Mutating a nanobody against a lipocalin-like protein

The starting design is a nanobody modelled against a lipocalin/cytosolic fatty-acid binding domain-containing protein from a Gammaproteobacteria bacterium.

Target: MTNLRGTWYAVGVSGDTQAGQMDETVRCKIVVSSTGAIPATGSSCYVRDYTGLSTKSIPSGSLSVSSACAVTGSLRMCQSGTCDTFRVQHAQMAKDYFTFTLVGYYLSDPDVVAFLDVVKQ

Starting nanobody: QVKLEESGGGLVQAGGSLRLSCAASERTLSNYPMAWFRQAPGAEREFVAVISSDDGFAYYADSVKGRFTISRDNAKVTVYLQMNNLKREDTAVYFCAVLRRSSNLDLLRRVLYWGQGTQVTVSS

Structure prediction before any mutation:
Amino acid sequence: MTNLRGTWYAVGVSGDTQAGQMDETVRCKIVVSSTGAIPATGSSCYVRDYTGLSTKSIPSGSLSVSSACAVTGSLRMCQSGTCDTFRVQHAQMAKDYFTFTLVGYYLSDPDVVAFLDVVKQ
Amino acid sequence: QVKLEESGGGLVQAGGSLRLSCAASERTLSNYPMAWFRQAPGAEREFVAVISSDDGFAYYADSVKGRFTISRDNAKVTVYLQMNNLKREDTAVYFCAVLRRSSNLDLLRRVLYWGQGTQVTVSS
Repeated sequence: MTNLRGTWYAVGVSGDTQAGQMDETVRCKIVVSSTGAIPATGSSCYVRDYTGLSTKSIPSGSLSVSSACAVTGSLRMCQSGTCDTFRVQHAQMAKDYFTFTLVGYYLSDPDVVAFLDVVKQ
Repeated sequence: QVKLEESGGGLVQAGGSLRLSCAASERTLSNYPMAWFRQAPGAEREFVAVISSDDGFAYYADSVKGRFTISRDNAKVTVYLQMNNLKREDTAVYFCAVLRRSSNLDLLRRVLYWGQGTQVTVSS
């Protein structure tokens, strides 16, 4: 499988790995085009943290899967006019080709990490 | 007791430049993102710029992009704001801040510590 076309739902946690506090819950919808690109609309995350609930848009990015079932890529995430890039660090597609797990980090602070389970709709 | 001390503010003519500095009292603060906010008379405090702890990432408000540059010197635990081509609308009290490490991009809500502020006044 050489592309990730479709709609994916991710759930998991994120947080500050220096403090050992993975105290944010994350739920995302991620739409992936036939090229692996993230379209400008349709993708978002809900995040609950110490301030309550917030929503991030995902206006761009890309994901790909290798013949060894490794998932790579990045997502551009924006909230309140401020943007950051979430980069996939480790991700592995399950043999059913409908699920993958990932660990990733934010470029603005690489000690902020997310662990997500991702399933295809 | 955490203390952030801003300096470098003052009166400047439009088109001019200023460099703000903010020194942190605790060495451990070099491990956190740092930011500048500003508050004009009668307005809410607004984001200006942020820099990551390793200075690999900086982000700017649209109103200052291309004119302001944030930087840091972790050996001195100091963050800087170079302000060029200043305009009258840049007149404000400028506040240094240390931010919580979080995925939340509403940066005002991430502030752990504020400085006292330094006045910047841009005359015509």

Its CDR3 loop lies across target strands and loops, while CDR2 meets target G81, T82 and S108. Numbering is sequential along each chain, with no antibody scheme. All structures and binding effects here are computed, not measured. Each trial mutates the reference, the best design so far.

1. Problem: CDR2's Y59 hydrogen-bonds to the target's G81 backbone and rests against T82. Is Y to N at position 59 an upgrade for binding? Solution: No, it is a predicted sideways move, and the reference stays. N59 only grazes target T82, suggesting that tyrosine's contacts are dispensable.

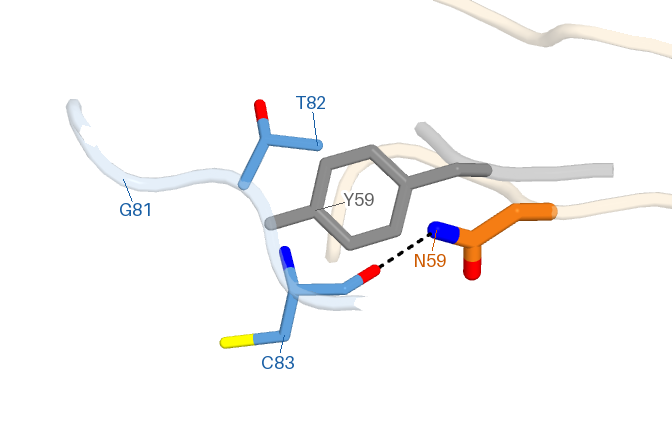
Y to N at position 59 near target G81, T82 and C83, with the old side chain gray, the new orange and target residues blue. Each close-up shows one of several predicted models, with close polar atoms joined by dashes; the text follows the consensus of the predictions, so the two can differ.

2. Problem: CDR3's S102 hydrogen-bonds to target E24. Is binding tighter, looser or the same with S to I at position 102? Solution: Looser, the model predicts. Isoleucine presses against target E24 and D49, probably a poor trade because a hydrocarbon side chain cannot hydrogen-bond to these acids.

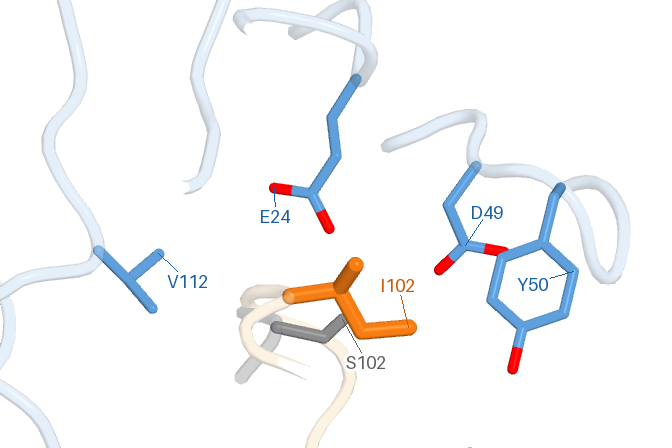
S to I at position 102, with target E24, D49 and Y50.

3. Problem: Y59 still contacts target G81 and T82. Does Y to L at position 59 make the nanobody a less effective binder? Solution: No, it is predicted to be more effective and becomes the reference. Leucine just brushes target T82 and C83, while binder R110 gains a salt bridge to target D109. The benefit may be indirect, since leucine's own contacts explain little.

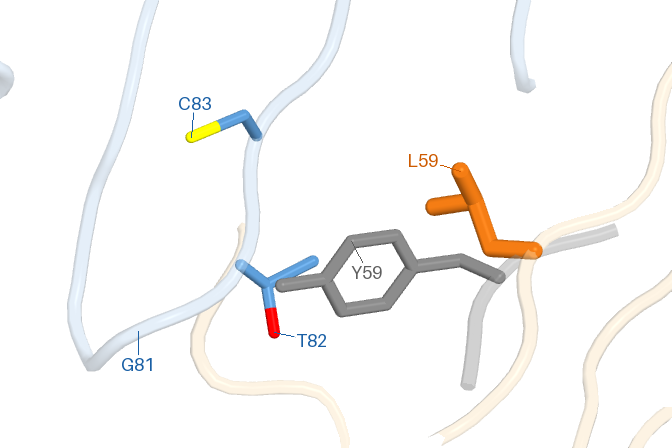
Y to L at position 59, with target G81, T82 and C83.

4. Problem: CDR2's D54 skims target P110. Should D to N at position 54 bind worse than the reference? Solution: No, about the same is expected, and the mutation is not kept. Asparagine lightly touches target P110 and D111, so this charge seems too peripheral to matter much.

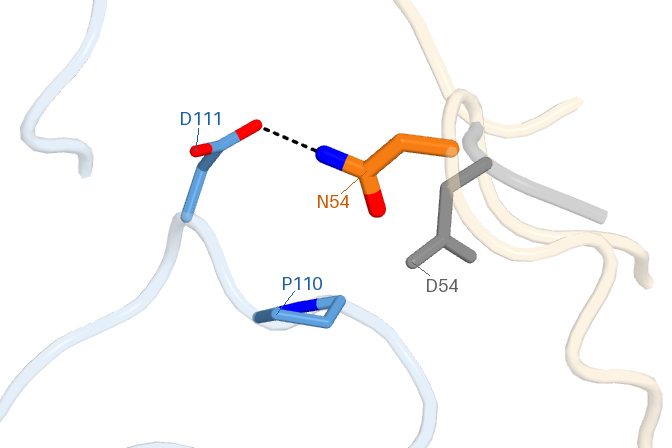
D to N at position 54, with target P110 and D111.

5. Problem: CDR2's S52 lightly touches target L107, S108 and P110. If we change S to K at position 52, do we lose affinity? Solution: Yes, predicted affinity falls. Lysine lies against target D109 without a salt bridge, binder R110 loses its bridge to that acid, and binder F57 leaves target L107. The longer side chain may crowd this loop.

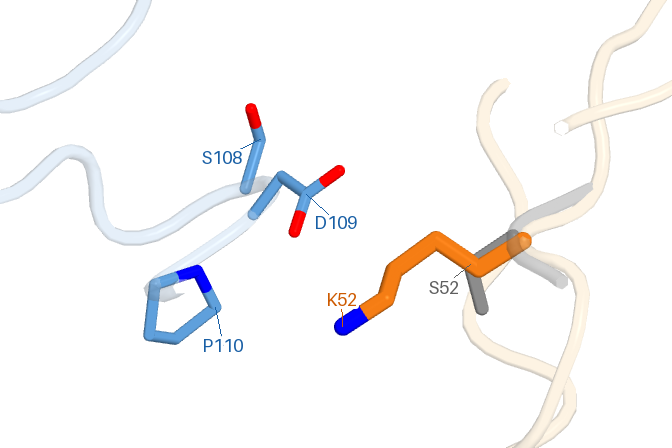
S to K at position 52, with target S108, D109 and P110 and the old binder laid onto the new pose.

6. Problem: S102 offers its hydroxyl to target E24. Is S to L at position 102 an upgrade? Solution: No, it is a predicted downgrade. Leucine contacts target E24, D49 and Y50, but, as with isoleucine, extra contact apparently cannot replace the hydrogen bond.

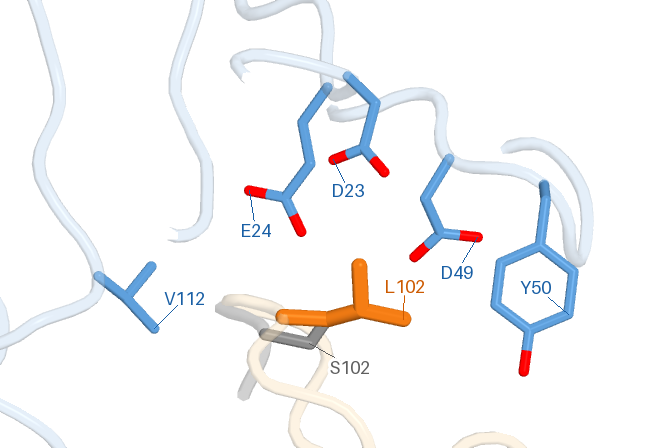
S to L at position 102, with target E24, D49 and Y50.

7. Problem: CDR3's S103 hydrogen-bonds to target E24 and K56 through both backbone and side chain, and touches Y106. What is the verdict on S to E at position 103? Solution: Looser binding is predicted. Glutamate forms a salt bridge with target K56 and hydrogen bonds with S14 and Y106, but sits close to E24. Added bulk and like-charge repulsion probably outweigh the gains.

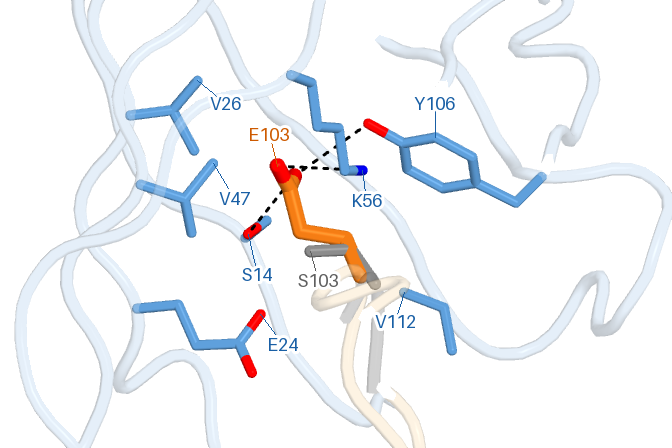
S to E at position 103, with target S14, E24, K56 and Y106.

8. Problem: In the reference, CDR3's R100 leans on target Y50. Does R to P at position 100 make binding less effective? Solution: Yes, according to the model. Proline still meets target Y50, but binder R109 loses its backbone hydrogen bond there and binder R110 its bridge to target D109. Proline's rigid ring may distort CDR3.

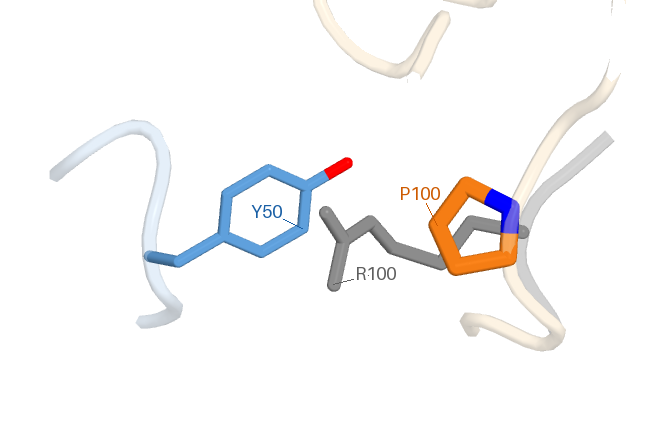
R to P at position 100, with target Y50.

9. Problem: CDR3's L105 nestles against target C78, Q79, T82, C83 and D84, its backbone bonded to Q79. Should L to Y at position 105 bind worse? Solution: Yes, far worse in the prediction. Tyrosine keeps the backbone bond and reaches target K56, M77 and Y106, but leaves C83, while binder N104 loses its bond to target T51. The ring is probably too large to sit as leucine does.

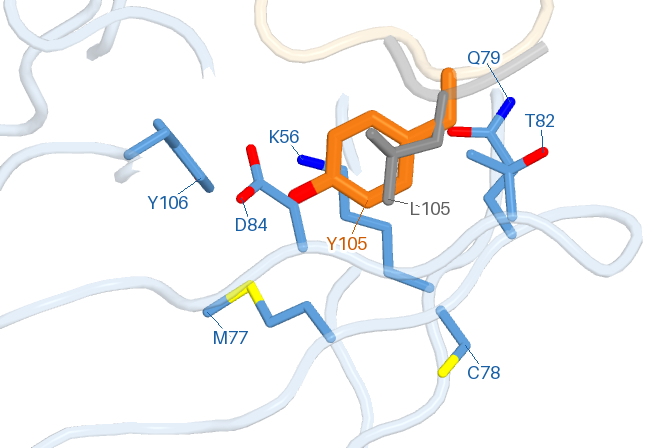
L to Y at position 105, with target K56, M77, C78, Q79 and Y106.

10. Problem: CDR3's R109 bonds through its backbone to target Y50, and both touches T51 and hydrogen-bonds to its backbone. Does R to M at position 109 cost affinity? Solution: No, predicted affinity rises, making this the reference. Methionine keeps the Y50 bond and T51 contact, and binder S102 gains a backbone bond to target D109. An uncharged chain may cover T51 at a lower cost in shed water.

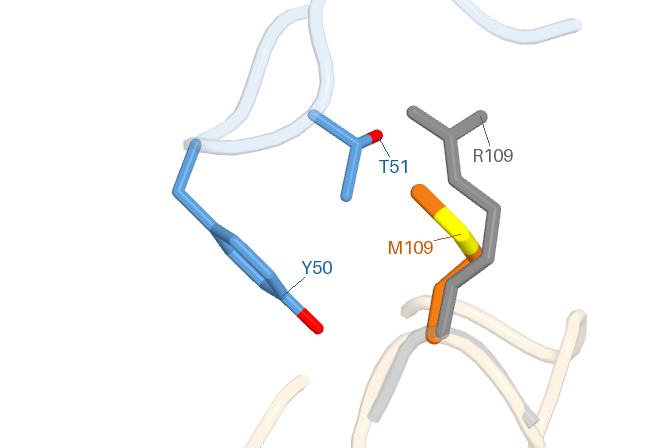
R to M at position 109, with target Y50 and T51.

11. Problem: S103 links target E24 and K56. Is S to N at position 103 an upgrade? Solution: No, the model gives a downgrade. Asparagine keeps the backbone bonds and hydrogen-bonds to target S14 and E24, but its side chain makes no such bond to K56. Since neutral asparagine and charged glutamate both fare worse, size likely matters here.

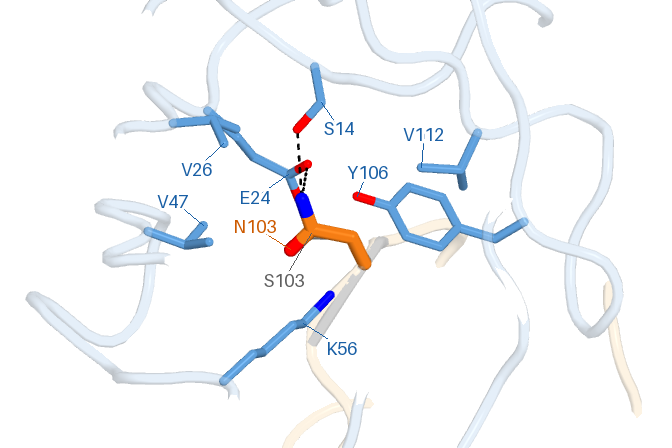
S to N at position 103, with target S14, E24 and K56.

12. Problem: CDR2's F57 rests against target L107 and S108. Does F to K at position 57 give tighter, looser or the same binding? Solution: Tighter, by prediction, and it becomes the reference. K57 makes a backbone-to-backbone hydrogen bond with target L107, and binder S52 bonds to the target's S108 backbone, although binder R110 loses its salt bridge. Removing the ring may let CDR2 settle against this loop.

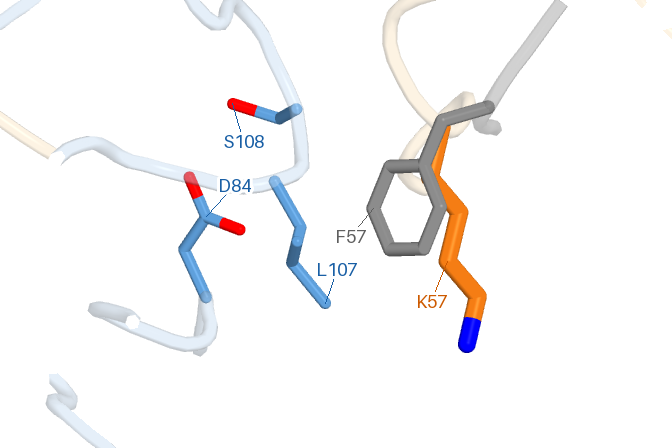
F to K at position 57, with target D84, L107 and S108.

13. Problem: CDR3's D106 touches target S80. Does D to G at position 106 render the nanobody less effective? Solution: Yes, it is predicted to be far less effective, though the model cannot place it reliably, so its contacts are unknown. The S80 contact hardly explains this; glycine may make CDR3 too flexible.

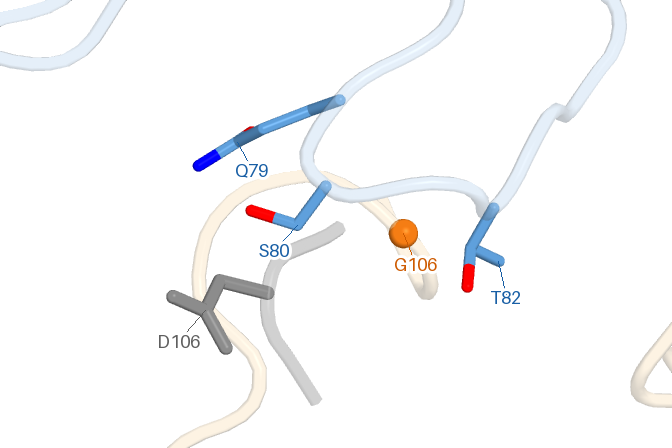
D to G at position 106, with target Q79, S80 and T82 and the variant laid onto the earlier design's pose.

14. Problem: S102 remains bonded to target E24. Should S to G at position 102 bind worse? Solution: Yes, worse binding is expected. Glycine scarcely reaches target E24 and V112, and binder R101 slips away from target D109, D111 and V112. Both smaller and larger replacements lose ground, pointing to the missing hydroxyl.

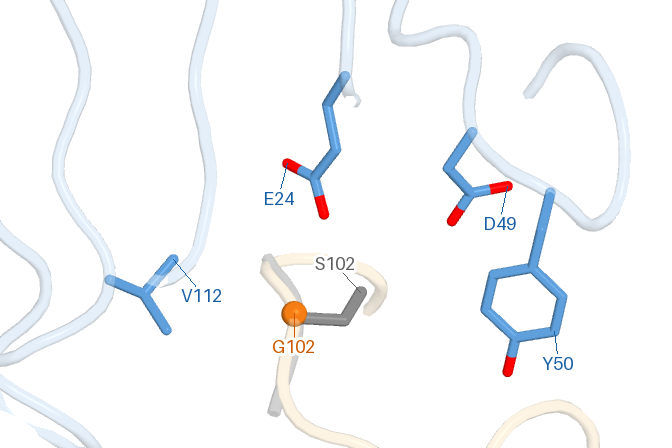
S to G at position 102, with target E24 and V112.

15. Problem: CDR3's R101 forms salt bridges with target D16 and D109, hydrogen-bonds to Q18, and touches D111 and V112. With R to Q at position 101, do we lose affinity? Solution: Yes, predicted affinity falls steeply. Glutamine holds only target D16, and binder S52 and K57 lose their bonds to the target backbone. This acidic patch probably needs arginine's reach and charge.

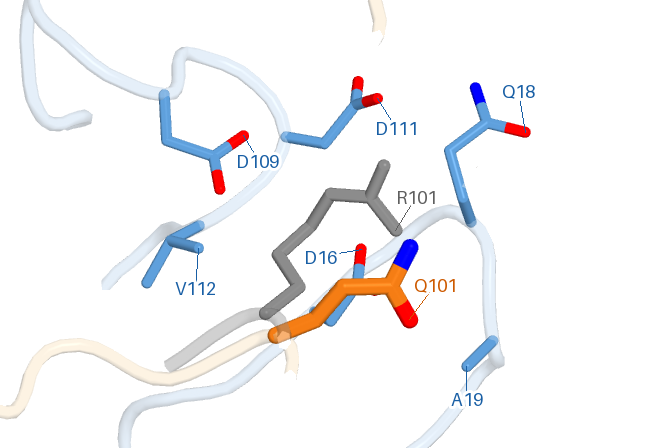
R to Q at position 101, with target D16, Q18, D109, D111 and V112.

The best design carries L59, M109 and K57. It is predicted to bind far better than the start, with a confidently modelled interface.

Final nanobody: QVKLEESGGGLVQAGGSLRLSCAASERTLSNYPMAWFRQAPGAEREFVAVISSDDGKALYADSVKGRFTISRDNAKVTVYLQMNNLKREDTAVYFCAVLRRSSNLDLLMRVLYWGQGTQVTVSS

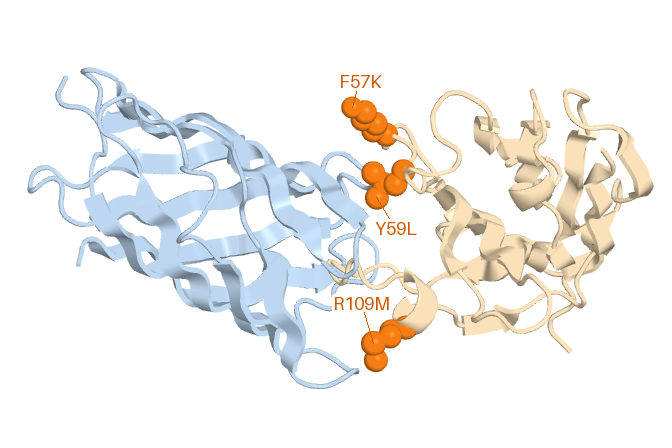
The final complex, with the target pale blue, the binder pale orange and side chains that differ from the start as orange spheres.

Against this target, the predictions favor a CDR3 with arginine at 101 for the acidic patch around target D16 and D109, small hydroxyl-bearing serines at 102 and 103 for target E24 and K56, and leucine at 105 against the target's C78 to D84 stretch. They also favor keeping binder D106 and placing uncharged methionine at 109 over target T51. In CDR2, they prefer a small serine at 52, lysine at 57 and leucine at 59, while 54 accepts aspartate or asparagine. They argue against extra bulk at binder positions 52, 102, 103 and 105, losing the charge at 101, proline at 100, and glycine at 102 or 106.